The target is the flagellar assembly factor FliW from an unclassified Oribacterium.

Target sequence: MELQTKDYGSIEYEEEDLFFFPDGLFGFPEIKHFLPLCLNEQEDSTMLLLHGVENPSIAFVVLDPFSIEPNYAPRLTPEELGYLGAGSEAELSYYVTCALKNDYLDNTVNLKCPLVMNPANRRCMQVIMEDSPYDYRKSLREFASIGEE

Starting minibinder sequence: SEKKKEANKILEEIRDNLKKFVKTDDEKEAKEYKKEILDLLIEAFKLAAGDKKVKKKIKSSHKKFYKKFSKNAKIFVLLILFDLKEIKLILKQ

The predicted pose of the binder on its target:
């Protein structure tokens, strides 16, 4: 199978490469399959570009939230765990969407609404952790600072 | 330390080139700023982590990887920001 992308050409893929969101993402319920493109070559995939298979003009940069917030502690409800077919949060993979701005100092990530994936079945959902202390718009401004610790 | 001060000067130069890169409409200038940013990153990693870790980074295709993804300016800038974060963490040790 091939997917035509705006910036990265034609990408060949197999069905098992897809992330499946039965209910889509917030604001995009009609896009249920995403093809991930790894944006870094490190041992873990800390940055992905997710292309919507149903509409490839829709794409999201997603990041590993633990690389941003090392103490990140996502909690899911029993219903969410059941939806994903998982027994615990430890079985799941987590990604957060990145809002890319013209001024890179204004880039943010949504730590409150992670995309959660069960790698055993590639089933995914976006959750809202209503009771968490995490921000919808956590600034990445500090990555550009110098001399601050 | 003297290496820490020198690395911080390079990080500032990277930030200055990033600002110029995002502002320019000239494709030739943008290409030159990207090249300068990548060269400065190599130098900063040498100062922070030494030549062995720089060679591993280069072999893992940092330049090749950034060249492939540099077509989207916002994604290129995001990749640079994460490298700056890594260099700062190494220097903080």
């Amino acid at each position: 199978m091939e997917l035509q992308t705006k910036d990265y050409g034609s990408i060949e893929y197999e069905e098992e490469d897809l992330f499946f969101f039965p209910d889509g993402l917030f604001g995009f319920p009609e896009i249920k399959h995403f093809l991930p493109l790894c944006l870094n070559e490190q041992e873990d995939s800390t940055m992905l570009l997710l292309h919507g298979v149903e509409n490839p003009s829709i794409a999201f940069v997603v990041l590993d939230p633990f690389s941003i917030e090392p103490n990140y502690a996502p909690r899911l409800t029993p219903e969410e765990l059941g939806y994903l077919g998982a027994g615990s949060e430890a079985e799941l993979s987590y990604y957060v969407t990145c809002a890319l701005k013209n001024d890179y100092l204004d880039n943010t990530v949504n730590l409150k609404c992670p995309l959660v994936m069960n790698p055993a079945n590639r089933r995914c959902m976006q959750v809202i952790m209503e009771d968490s202390p995490y921000d919808y718009r956590k600034s990445l401004r500090e990555f550009a600072s110098i001399g601050e610790e | 330390s003297e290496k820490k001060k020198e690395a911080n000067k390079i990080l500032e130069e990277i930030r200055d080139n990033l600002k110029k890169f995002v502002k320019t409409d000239d494709e030739k200038e943008a290409k030159e700023y990207k090249k300068e940013i990548l060269d400065l990153l190599i130098e900063a990693f040498k100062l922070a982590a030494g030549d062995k870790k720089v060679k591993k980074k280069i072999k893992s295709s940092h330049k090749k990887f950034y060249k492939k993804f540099s077509k989207n300016a916002k994604i290129f800038v995001l990749l640079i920001l994460f490298d700056l974060k890594e260099i700062k963490l190494i220097l903080k040790q």

All structures and binding effects described here were computed, not measured.

Trial 1 made the mutations L18F and F69Y in the template, the best binder so far and at this point the starting design. Binder L18 in helix 1 had rested against target Y104, and F69 in helix 3 against target Y8, L37 and L39. Predicted affinity decreased, and the template was retained. The model could not place the variant reliably. Both side chains grew, so crowding was possible, but their effects could not be separated.

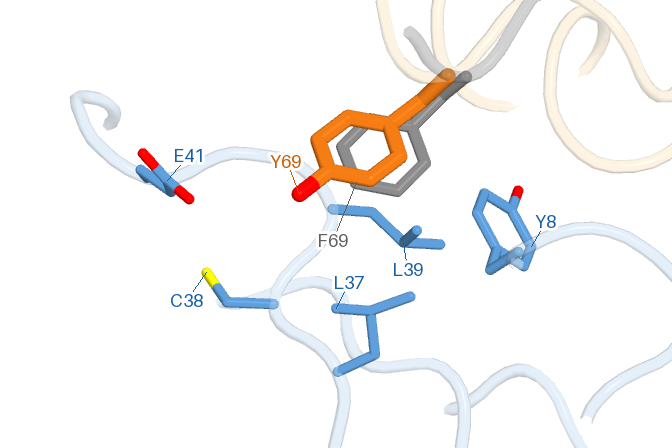
F69Y near target Y8, L37 and L39, with the old side chain gray, the new one orange and target residues blue. Throughout, dashed lines are the polar contacts of just the one model drawn; the text follows the consensus of the predictions, so the two can differ.

Trial 2 combined L18R, next to target Y104, with K74G and L79A in helix 4. Binder K74 had lain along target L100, K101 and N102, hydrogen bonding to the last, while L79 touched target M47. The variant was expected to be a much weaker binder and was discarded. Its pose was uncertain. Lost packing, a helix-destabilizing glycine and a charge at a nonpolar contact could each have contributed.

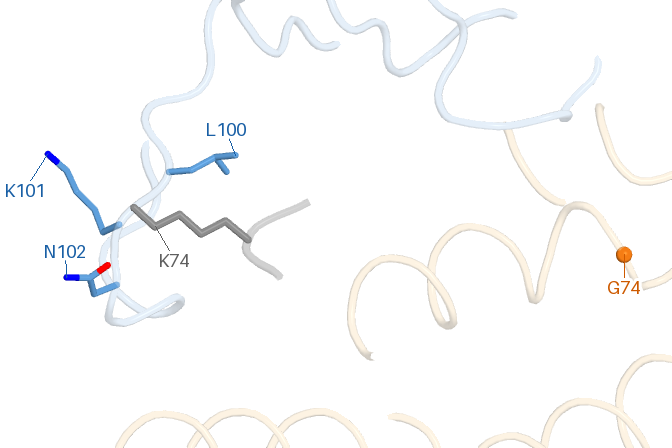
K74G, overlaid on the template's pose, with target L100, K101 and N102.

Trial 3 tested V22Q in helix 1, where valine had only grazed target N102 and Y104. Predicted affinity increased, and this variant became the template. Q22 lay against target D103 and Y104 and hydrogen bonded to the backbone of N102 and Y104. Glutamine's longer reach and amide group probably suited the exposed backbone there.

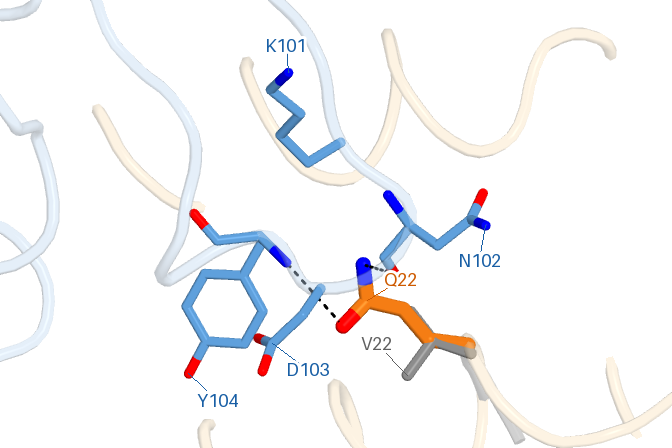
V22Q with target K101, N102, D103 and Y104.

In trial 4, V77L lengthened a helix 4 side chain that contacted target Y104. The mutation was computed to be strongly unfavorable and was dropped. No dependable pose emerged. Leucine may have lacked room in this template, where binder L18 and Q22 also pressed on Y104.

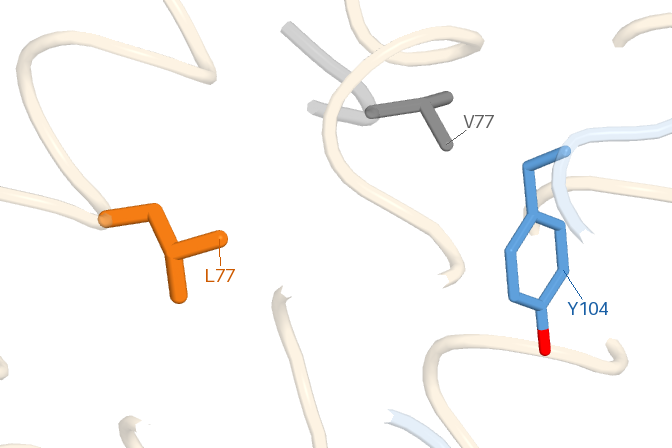
V77L, overlaid on the template's pose, with target Y104.

Trial 5 paired K19E in helix 1 with L84N in helix 4. The lysine had brushed target L105, and the leucine had packed against target A144. By the model, the variant was far less likely to bind, so neither mutation was kept. Its placement was unresolved. Losing a nonpolar contact or adding negative charge toward an acidic target might have been responsible.

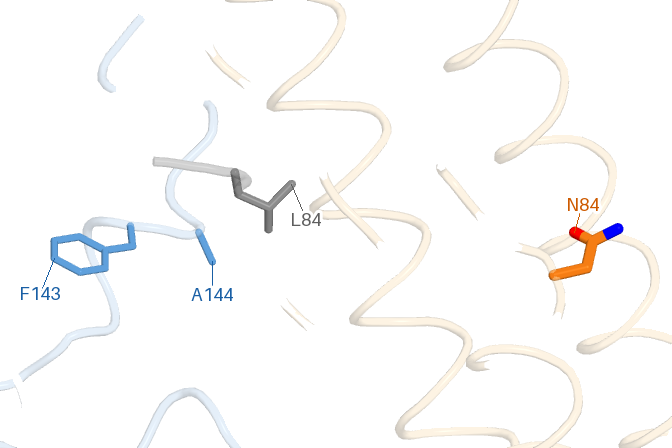
L84N, overlaid on the template's pose, with target F143 and A144.

Trial 6 introduced F65M in helix 3, replacing a ring that lay on target L39, N40 and E41. Predicted affinity was essentially unchanged, and the template stayed. M65 made no persistent target contact, and binder N8 lost touch with target I146, suggesting that both contacts contributed little.

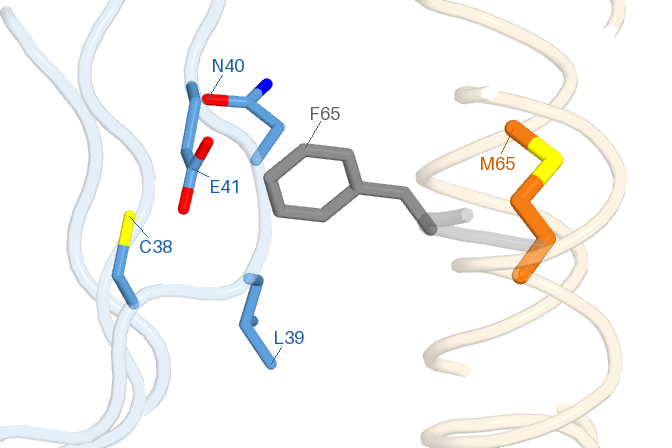
F65M with target L39, N40 and E41.

Trial 7 made L18M, Q22M and F82H. Binder L18 had touched target Y104, Q22 had bonded to the nearby target backbone, and F82 in helix 4 had sat against target M47, L63 and F143. The result was expected to be a weaker binder and was set aside. M18 still touched Y104, but M22 made no hydrogen bonds. H82 bonded to target S45 and kept M47 while losing L63 and F143. A few contacts appeared elsewhere, but apparently did not repay the lost backbone bonds and hydrophobic packing.

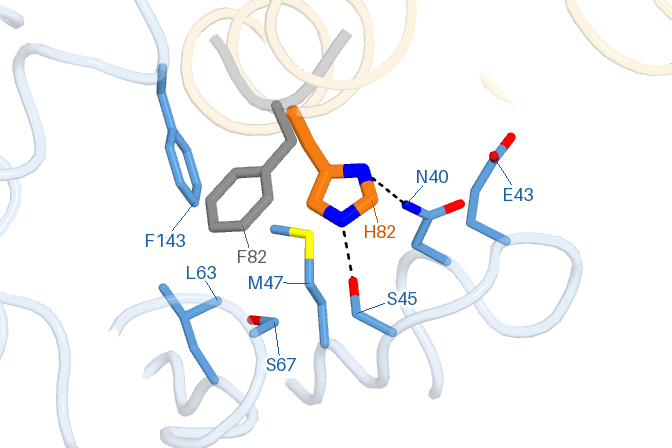
F82H with target S45, M47, L63 and F143.

Trial 8 joined L18R, at the contact with target Y104, to K71A, at a binder loop position that barely reached target D7. Predicted affinity fell sharply, and the template was unchanged. The model found no convincing pose. Since K71 had made so little contact and trial 2 also contained L18R, the bulky, charged arginine was the likelier cause, although it was never tested alone.

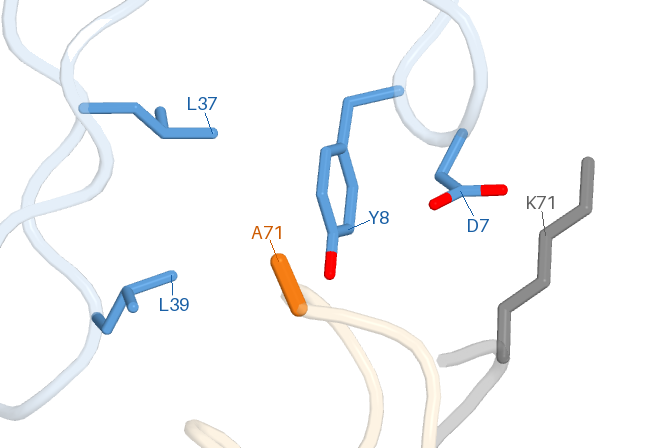
K71A, overlaid on the template's pose, with target D7 and Y8.

Trial 9 combined E12Y, F69Y and I75L. Binder E12 in helix 1 had touched target I146, F69 had contacted target Y8, L37 and L39, and I75 in helix 4 had met target Y8, L39 and V61. The set was computed to be favorable, and all three entered the template. Y12 and Y69 kept their predecessors' partners, while L75 retained only L39. Binder R15 gained a salt bridge to target E149, though Q22 lost its bond to target N102 and binder N72 its bond to target D7. Removing a glutamate may have helped near the target's acidic tail, but no mutation could be credited individually. The tolerance of Y69 here pointed to L18F as the problem in trial 1.

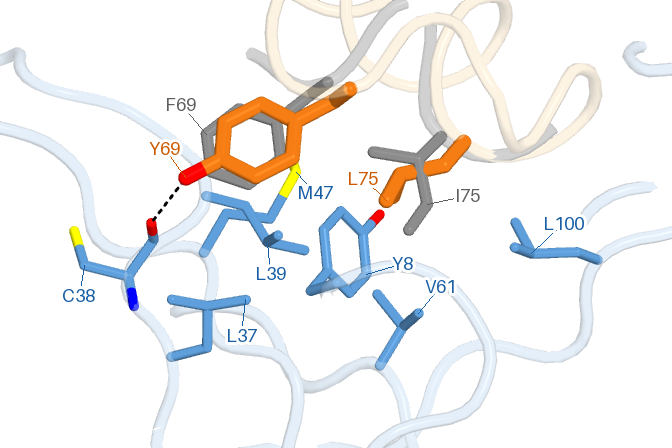
F69Y and I75L with target Y8, L37, L39 and V61.

Trial 10 tried K85F in helix 4, where lysine had packed on target F143 and hydrogen bonded to the backbone of target S67. A much weaker binder was predicted, and the mutation was rejected. F85 touched target F143 and I146 but could not donate the hydrogen bond. Binder N8 and Y12 lost I146, and R15 lost its packing on target A144, so the ring may also have drawn the target's tail away from helix 1.

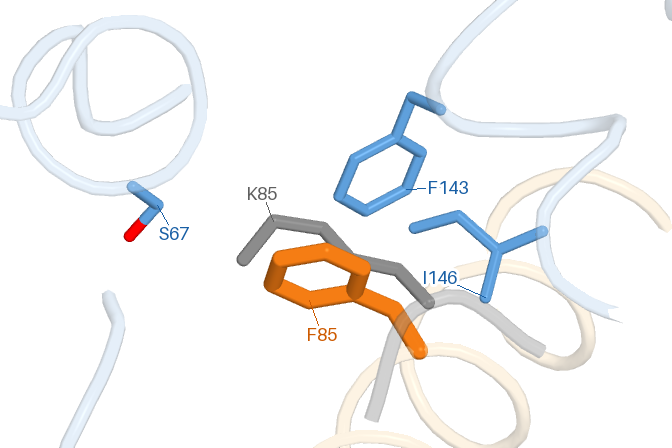
K85F with target S67, F143 and I146.

Trial 11 made L18A and V77L, changing two binder residues that both contacted target Y104. By the model, the variant was more likely to bind, and it became the template. A18 and L77 both still touched Y104. Because V77L alone had been strongly unfavorable in trial 4, shrinking residue 18 probably made room for the leucine. That reading was not certain, since L18A was never tested alone and the template had changed in between.

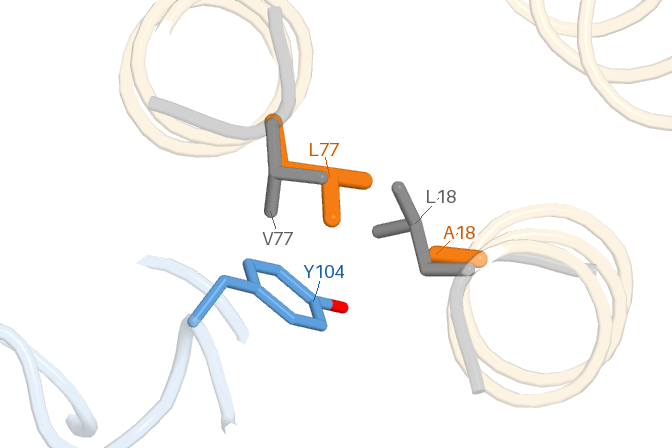
L18A and V77L with target Y104.

In trial 12, L84M replaced the helix 4 leucine that rested on target A144. Predicted affinity dropped steeply, and leucine was kept. Without a trustworthy pose, the contacts offered no explanation. Together with trial 5, the result hinted that leucine's shape mattered beyond its being hydrophobic.

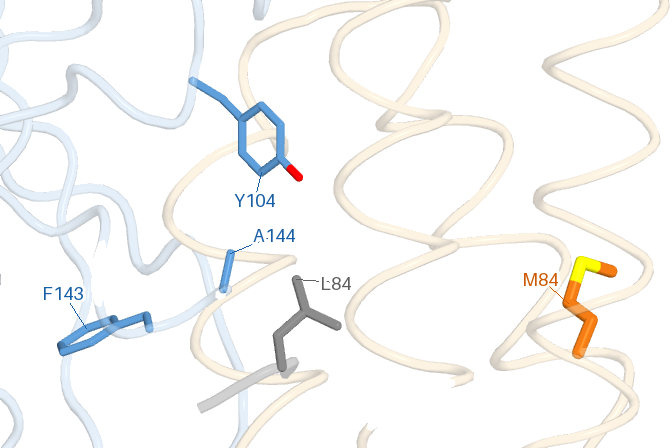
L84M, overlaid on the template's pose, with target Y104, F143 and A144.

Trial 13 tested L81W in helix 4, where leucine had nestled among target Y104, L140, F143 and A144. This was computed to be highly unfavorable and was not adopted. W81 kept all four partners and added a hydrogen bond to the L140 backbone. However, binder R15 lost its bond and packing with A144, and binder L78 lost target L100. The large ring probably disturbed the surrounding fit.

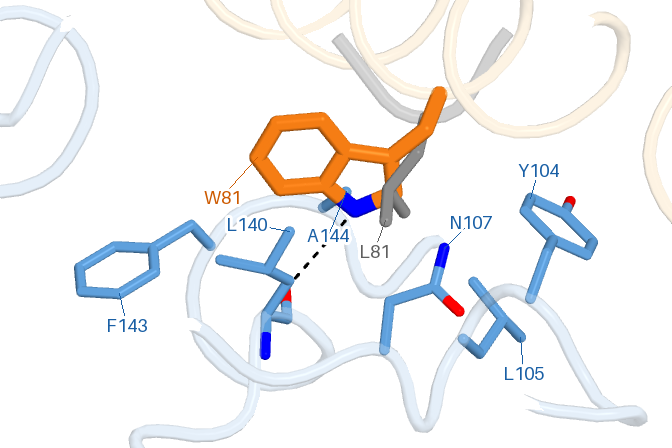
L81W with target Y104, L140, F143 and A144.

Trial 14 made S61A and F65R in helix 3. The serine had skimmed target Q42, and the phenylalanine had lain on target L39 and N40. The variant was expected to bind about as well as the template, which remained in place. Neither new residue held a lasting target contact, again suggesting that this part of the binder was peripheral.

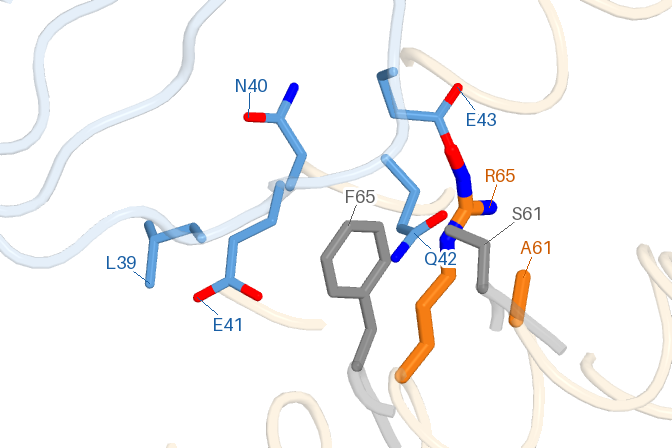
S61A and F65R with target L39, N40, E41 and Q42.

Trial 15 combined E13Q, F65R and N72D. Binder E13 in helix 1 had no regular target partner, F65 touched target L39 and N40, and the loop residue N72 just reached target D7. The model rated binding far less likely, and the mutations were abandoned. The pose could not be established. As F65R had been tolerated in trial 14, repulsion between the new aspartate and D7 was a plausible cause, though E13Q was not excluded.

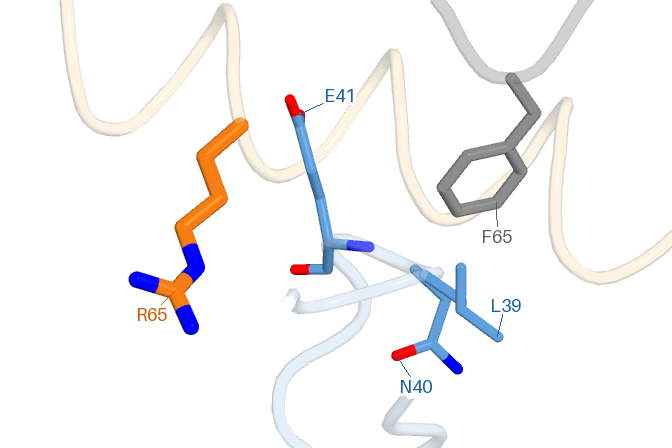
F65R, overlaid on the template's pose, with target L39, N40 and E41.

Trial 16 introduced K85R at the lysine that bonded to the target S67 backbone and leaned on target F143. Predicted affinity held steady, so the template was not replaced. R85 preserved both interactions and added a backbone-to-backbone hydrogen bond with F143. Set beside K85F, this suggested that the position needed a long, flexible hydrogen bond donor.

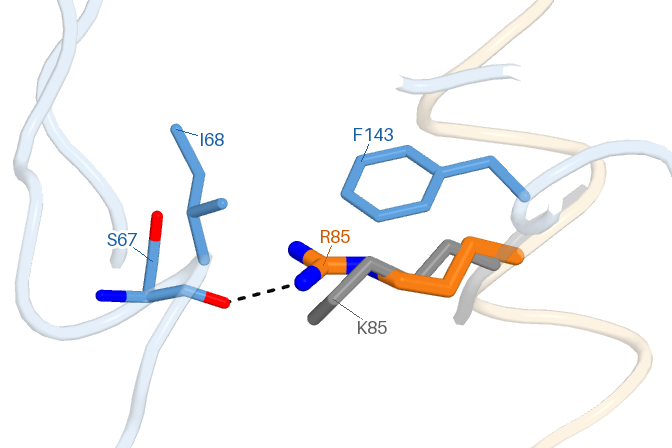
K85R with target S67, I68 and F143.

The best design came from trial 11 and carried E12Y, L18A, V22Q, F69Y, I75L and V77L. It had a confidently modelled interface and was expected to be a much stronger binder than the starting design.

Final sequence: SEKKKEANKILYEIRDNAKKFQKTDDEKEAKEYKKEILDLLIEAFKLAAGDKKVKKKIKSSHKKFYKKYSKNAKLFLLLILFDLKEIKLILKQ

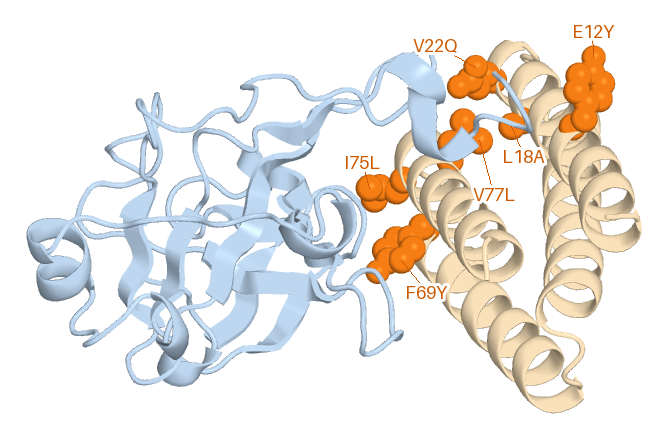
The final complex, with the target pale blue, the binder pale orange and side chains that differ from the start as orange spheres.

Overall, the predictions favored a hydrophobic face on binder helix 4, with L78, L79 and F82 around target M47, L81 against target Y104, L140 and F143, and L84 on target A144. Beside target Y104, they favored a small residue at binder position 18 paired with leucine at 77. The best design also covered target L39 with Y69 and L75, and target I146 with helix 1, including Y12.

Around this core, the model preferred long polar side chains that reached the target backbone: glutamine at 22 for Y104, and lysine or arginine at 85 for S67. Binder R15, K74 and K88 supplied further hydrogen bonds, while position 65 tolerated varied side chains. The predictions argued against crowding Y104, tryptophan at 81, methionine at 84 and phenylalanine at 85. Less certainly, they also disfavored polar replacements at 82 and 84 and an acidic residue near target D7.